Side-chain swaps in an antibody Fv directed at a DUF1579 domain-containing protein

The starting design is an antibody Fv that sits against its target mainly through the heavy variable domain, VH, with a smaller contribution from the light variable domain, VL. The target is a DUF1579 domain-containing protein from the Terrabacteria group, and the sequence used may be just one domain of it. All structures and binding effects here are computed, and would take experiments to confirm.

Target sequence: MTDLQSLDRLVGTWQISGGAEGTVTYEWMEGGYFLIQRVQLMQHGQEVKGIEIIGHLKPFGEEPSHDIKSRYYDTMGNTFDYVYEMEGDTLIIWAGEKGSNTYFKGAFSSDGNTNTGAWTYPGGGGYESSMRRIAAVGGMTNG

Starting design: VH: EVQLQESGPSLVKPSQTLSLTCSVTGVTDEYYLLNWIRKFPGNKFEYMGYIIFFEPPAYNPSLKSRISFTRDTSKNQFYLKLNSVTTEDTATYYCAINLDEIWGAGTTVTVSS VL: DVVMTQSPVSLPVSLGDQASISCRSSQSLLNSNGENLLHWFLQKPGQSPKLLIYKASERASGVPDRFSGSGSGTDFTFKISRVEAEDLGVYFCFQGFSQYYTFGGGTKLEIK

Folding the sequences together gives this model.
């Protein structure tokens, strides 16, 4: 629970720049056990849209998973799994399982309103990815 | 061991679509970068693009809308299609995993009448 | 678009000589993990590219220690301390930093 609370600094709406561009929002699901990410990006000249549910997995009658796990669901019907960590001011997102050769690492600024980092692919390449907190654009709210 | 094998036609006529297959064996998971590269006569390499599991295919802008990548995960095969070929598409075509791990042997394609 | 400039185009040497090849990129290849994403490979006629040096300075498995790489950011050097006949071929640098990898023009290593 306390490790999941470290993700509270993600809550809000962010403008994404670098290898992918667009908007990502994070909000807590009712109950506070899962963080919901909503994605609307352009990447490789293609629209990427979907949702991600982030939290400790807890099959009924079992203990919660040790790691913070997520599953992303895109509008093309694909699913992708991740593991989230926060180490100090550094957000780490592992593709698939912790320790993967495919991961994001990015550091929050001291005021918490930017995160600058990169996705790393197998082989060490990848792309720079930064996000900047913004107000909700267009005035749309879910009440 | 990871192994890659390119296959497809050795001769394609201008204006047709070039279709190539990369067969992958020996990988332990799906979180690898599958790349397509071609080498023109005269030792000039051109990176064509890549597929990684969790992203849309990425295509070099120089190839624009002529190229598409698809895959069949049940066969562990990756496909390249290049539309409207000309003699300038004559090259040896390679697939490679992670670029720093392994390249295939390549398959030479000649575009000629 | 990251431009890779490789020199010389041709490098005639005598056996036992040192060979040195330069590669320059139009922008830094240093990633946020402190790795220089510049790689060197050798291709002989009819053969697959063979990786020699990755991340500027790390030798690939089975590559003799007479091969070395150095440099950081935009300027990189590949060296063979004592050229042997089996080293002949065309050497290429390429960058893996940007989304679309780019290659140097090649350096043909040949005996005088």

Positions are numbered sequentially along each chain, not by an antibody convention. CDR-H2 supplies much of the starting interface. VH Y50 hydrogen bonds to target H44 and Y121, VH E55 to target Q43 and Y121, and the backbone of VH P56 to target H44. VH F53 and F54 lie against target F80, on a strand, and nearby VH Y31 meets target A95 and G96. CDR-H3 rests on the target loop at P122 and G123, while VL Q99 hydrogen bonds to target H44. Each trial is made on, and compared with, the best design so far, called the reference.

Trial 1 swaps Y to F at position 31 of VH, in CDR-H1, and predicted affinity is essentially unchanged. The tyrosine lies against target A95 and G96, and the phenylalanine keeps the G96 contact. The two side chains differ only by a hydroxyl, which appears to contribute little here. The starting design remains the reference.

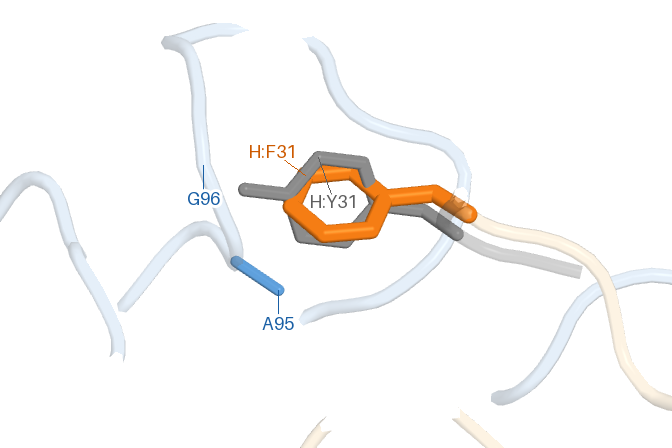
The VH Y31F swap beside target A95 and G96, with the old side chain in gray, the new one in orange and target residues in blue. Dashes in these pictures mark polar contacts in a single prediction; the text goes by what most predictions agree on, which may be fewer bonds.

Trial 2 changes P to S at position 57 of VH, in CDR-H2, and predicted affinity decreases. The proline only grazes target H44 and Q46, and the serine grazes H44 alone. Elsewhere VH Y50 stops packing against H44, although VH D100 gains a hydrogen bond to the backbone of target G123. Proline restricts the backbone, so it may serve mainly to hold this loop in shape. The swap is dropped.

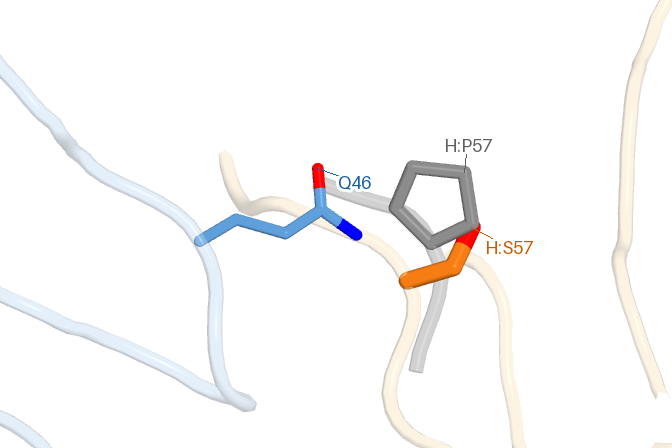
The VH P57S swap, shown with target Q46.

In trial 3, I to P at position 52 of VH lowers predicted affinity. The isoleucine, also in CDR-H2, presses against target Y121, whereas proline makes no lasting contact with the target. A new contact between VL Q99 and target H44 does not make up the difference. The likely cost is lost nonpolar cover for the tyrosine, perhaps with some backbone strain, and the isoleucine stays.

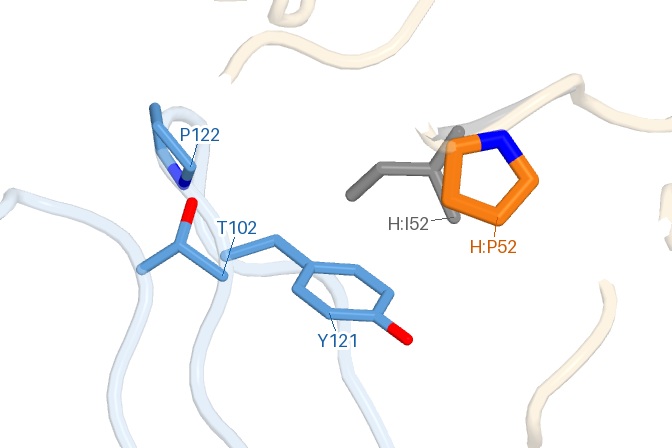
The VH I52P swap, with target T102, Y121 and P122.

Trial 4 tests S to R at position 98 of VL, in CDR-L3, with no appreciable change in predicted affinity. The serine just brushes target G126, and the arginine finds no steady partner. VL Q99 loses its hydrogen bond to target H44 without an evident penalty. A long, charged side chain seems to be tolerated here but offers nothing, so the reference stands.

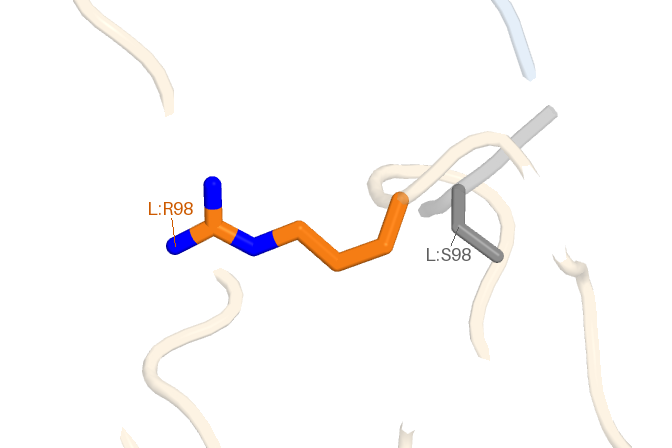
The VL S98R swap, with no target residue near enough to be drawn.

Trial 5 swaps Y to K at position 31 of VH, and predicted affinity decreases. The ring's packing against target A95 and G96 gives way to glancing contacts with G96, E97 and P122. CDR-H2 also rearranges: VH F53 trades target F80 for A95, VH F54 picks up target W119 and Y121, and VH P56 loses its backbone hydrogen bond to target H44. Since phenylalanine is tolerated, the trouble is probably a flexible, charged side chain at a site that suits a nonpolar one. Lysine is not kept.

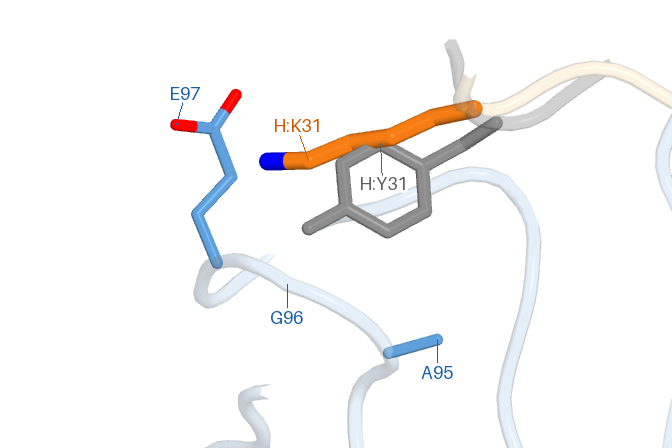
The VH Y31K swap, with target A95, G96 and E97.

With trial 6, E to D at position 35 of VL, predicted affinity increases. This CDR-L1 swap keeps the negative charge and shortens the side chain by a methylene group. Neither residue makes a steady contact with the target, so the contacts do not explain the gain. An effect on the loop's own shape is possible. The design with VL D35 becomes the reference.

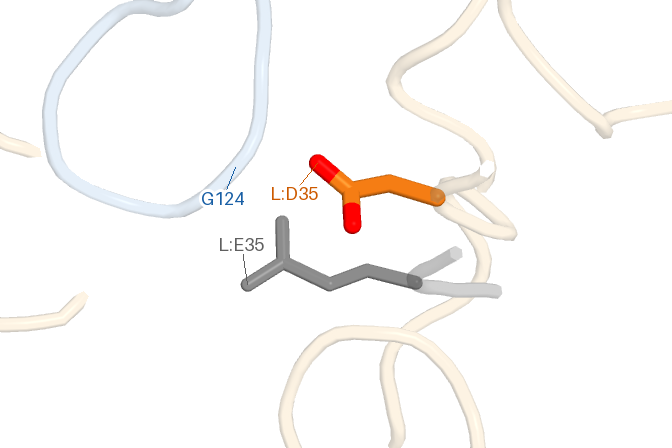
The VL E35D swap, shown with target G124.

Trial 7 swaps S to N at position 32 of VL, also in CDR-L1, and predicted affinity falls. In the reference, the serine nestles against target T116 and G117 and hydrogen bonds to target E128 through both backbone and side chain. Asparagine bonds to the backbone of G117 instead, and touches E128 without bonding to it. Hydrogen bonds from VL H39 and Y101 to the target backbone at G124 and G126 also disappear. The larger amide may fit poorly where a small hydroxyl sits snugly, and serine is retained.

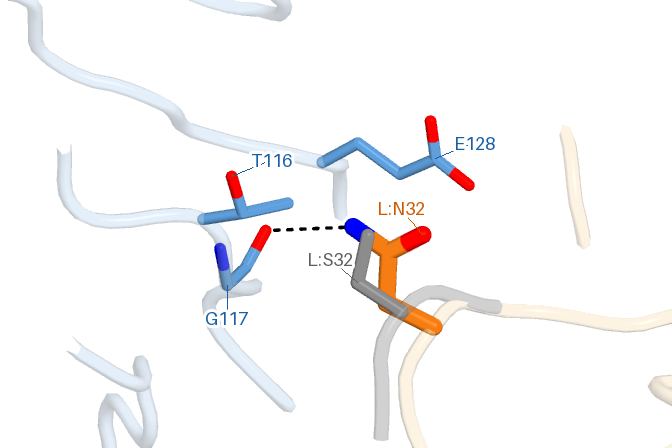
The VL S32N swap, with target T116, G117 and E128.

Trial 8, A to P at position 58 of VH, leaves predicted affinity about level. Both residues rest against target H44 from CDR-H2. Around them, contacts are exchanged: VH E55 gains a hydrogen bond to H44, for example, while VH Y50 loses its bond to target Y121. Either compact side chain appears to serve, and the reference keeps alanine.

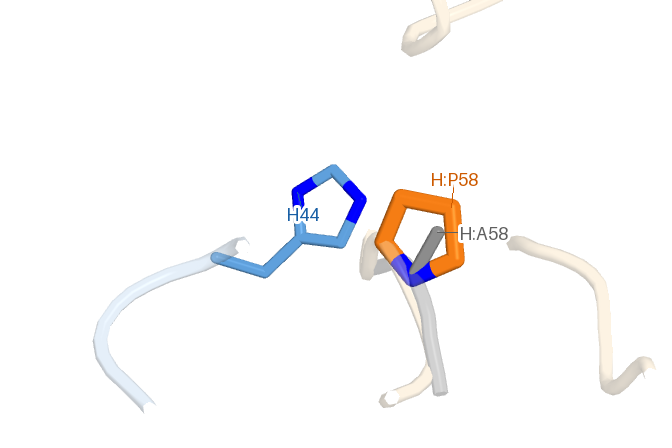
The VH A58P swap beside target H44.

Trial 9 makes two swaps in VL, L to V at position 37 and G to P at position 96, and predicted affinity increases. In CDR-L1, the leucine skims target G124, and the valine skims both G124 and G125. In CDR-L3, proline preserves the glycine's backbone-to-backbone hydrogen bond with target G126 and adds packing against G125. VL H39 gains a bond to the backbone of target G123, and VH Y31 reaches target F80, while VH F54 leaves target A95 and T102.

A run of glycines exposes its backbone to close approach, and a rigid proline may suit such a surface well. Neither swap is tested alone, however, so the credit belongs to the pair. Both enter the reference.

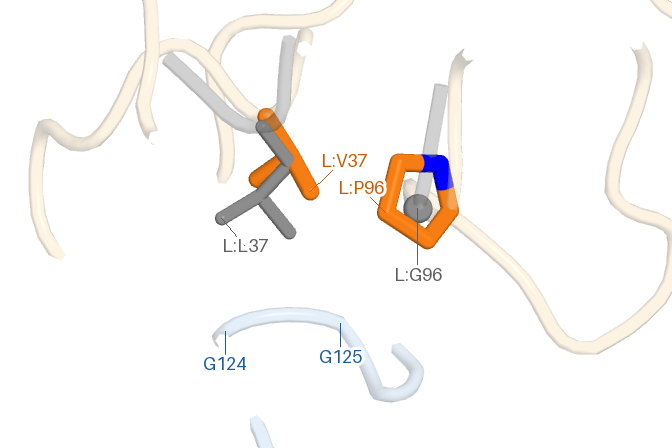
The VL L37V and G96P swaps, with target G124 and G125.

Trial 10 changes Y to L at position 31 of VH, and predicted affinity rises. In the current reference the tyrosine contacts target F80 and G96, while leucine contacts F80 and A95. With phenylalanine neutral and lysine unfavorable on the starting background, this suggests a site that prefers nonpolar character without needing a ring. The branched leucine may simply fit the F80 and A95 surface better. It is carried forward.

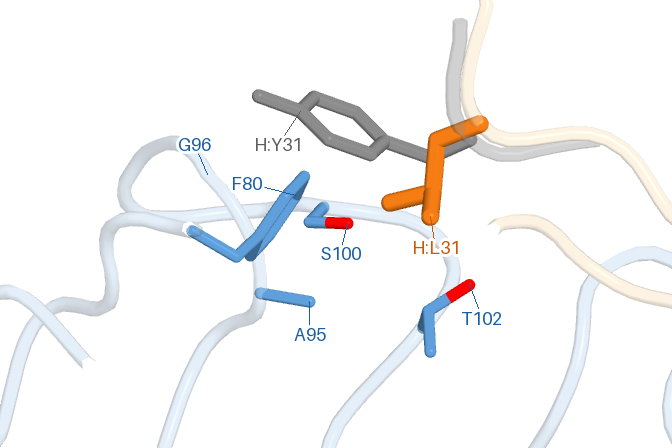
The VH Y31L swap, with target F80, A95, G96, S100 and T102.

Trial 11 combines E to R at position 55 of VH with P to I at position 96 of VL, and predicted affinity decreases sharply. The glutamate hydrogen bonds to target Q43 and Y121. Arginine still bonds to Q43 but leaves Y121 for Y127. Isoleucine lies against target G124 and G125 and lacks the proline's backbone bond to G126. In addition, VH P56 loses its bond to target H44, and VH F54 shifts from target Y72 and N78, where it sits in the reference, to T102 and W119. The charge reversal, the lost backbone bond or both could be responsible. Neither swap is kept.

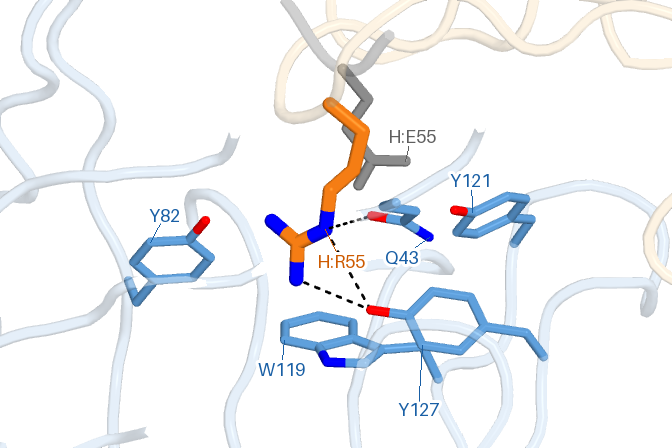
The VH E55R swap, with target Q43, Y82, W119, Y121 and Y127.

In trial 12, P to H at position 96 and Q to V at position 99, both in VL, bring a large decrease in predicted affinity. Histidine stays against target G125, but the backbone bond to G126 is gone. Valine keeps the glutamine's contact with target H44 and no longer reaches G19. VH P57 also loses a backbone bond to H44, and VH F54 again leaves target Y72 and N78. Both glycine and proline at VL 96 support the G126 bond, hinting that larger side chains disturb it, although isoleucine and histidine each arrive with another swap. The reference is unchanged.

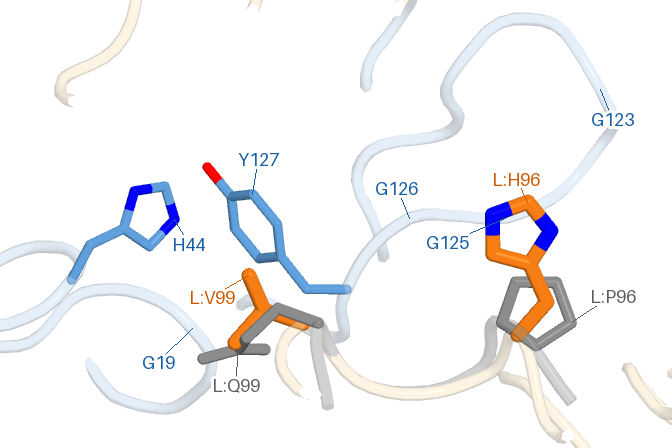
The VL P96H and Q99V swaps, with target G19, H44, G123, G125, G126 and Y127.

Trial 13 pairs N to W at position 33 with Y to Q at position 101, both in VL, and predicted affinity drops steeply. The asparagine in CDR-L1 lightly touches target K105, G117 and A118, while tryptophan settles against K105. In CDR-L3, the tyrosine hydrogen bonds to the backbone of target G126, and the shorter glutamine has no steady contact. VL S32 comes away from target T116, and VH F54 from target Y72 and N78. Crowding by tryptophan and loss of the tyrosine's reach are both plausible causes, which this trial cannot separate. Both swaps are discarded.

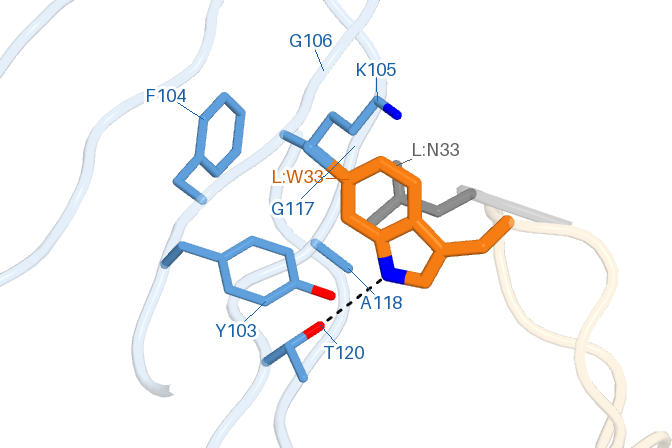
The VL N33W swap, with target residues including K105, G117 and A118.

Trial 14 swaps P to I at position 56 of VH, and the decrease in predicted affinity is large. Proline fits against target Q43, Q46 and V48 while its backbone hydrogen bonds to H44. Isoleucine touches H44 and Q46 but gives up that bond and the Q43 and V48 contacts. VH Y50 also stops packing against H44, and VH F54 leaves target Y72 and N78, though VL Q99 gains a bond to H44. Being nonpolar is evidently not enough here, and the proline ring probably sets the shape of CDR-H2. Proline stays.

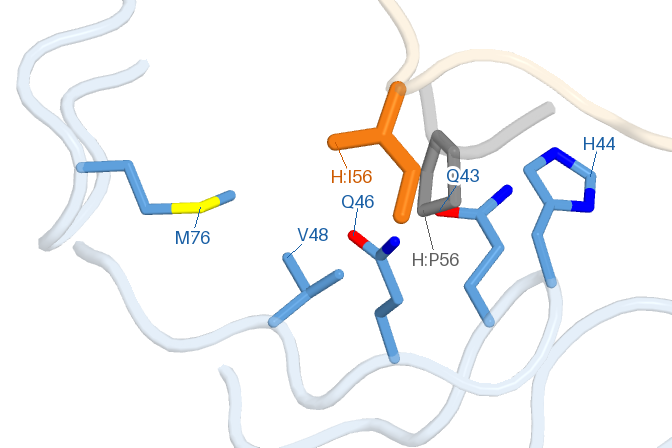
The VH P56I swap, with target Q43, H44, Q46, V48 and M76.

Trial 15 swaps E to D at position 101 of VH, in CDR-H3, and predicted affinity holds about steady. Neither residue is in sustained contact with the target. The same shortening is favorable at VL 35, so its effect appears to depend on the local setting. The swap is not adopted.

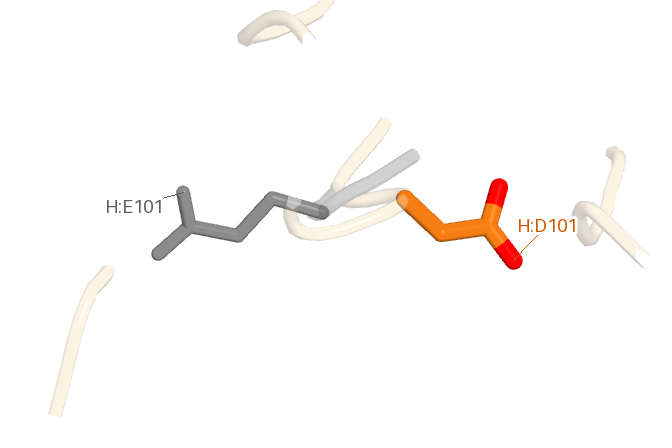
The VH E101D swap, with no target residue close enough to be drawn.

The best design overall is the reference from trial 10, carrying VH Y31L with VL E35D, L37V and G96P. Its predicted affinity is far higher than that of the starting design, and its interface is modelled with confidence.

Final design: VH: EVQLQESGPSLVKPSQTLSLTCSVTGVTDELYLLNWIRKFPGNKFEYMGYIIFFEPPAYNPSLKSRISFTRDTSKNQFYLKLNSVTTEDTATYYCAINLDEIWGAGTTVTVSS VL: DVVMTQSPVSLPVSLGDQASISCRSSQSLLNSNGDNVLHWFLQKPGQSPKLLIYKASERASGVPDRFSGSGSGTDFTFKISRVEAEDLGVYFCFQPFSQYYTFGGGTKLEIK

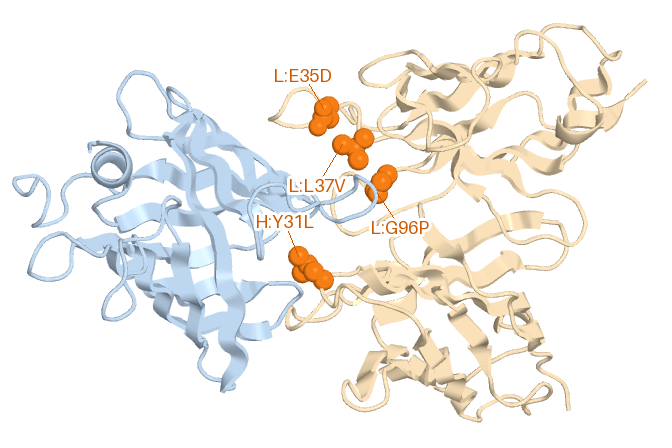
The whole final complex, with the target in pale blue, the binder in pale orange and the side chains that differ from the start as orange spheres.

The predictions favor a binder that gives the target's F80 patch nonpolar cover, with leucine at VH 31 and the rings of VH F53 and F54 alongside. VH F54 also reaches target Y72 and N78, contacts that are missing in every large decrease, whether as cause or symptom. Around target Q43, H44 and Y121, the favored CDR-H2 keeps isoleucine at 52, prolines at 56 and 57, and the hydrogen-bonding Y50 and E55. On the VL side, the preferred design has a small hydroxyl at 32 for target E128 and aspartate at 35, for reasons the contacts leave open. It meets the target's glycine-rich loop with compact V37 and P96 and with bonds to the target backbone from H39, P96 and Y101.

The predictions argue against lysine at VH 31, proline at VH 52, a larger amide at VL 32, and replacing either proline at VH 56 or 57. With less certainty, because those swaps come in pairs, they also discourage reversing the charge at VH 55, adding bulk at VL 33 or 96, and shortening VL 99 or 101.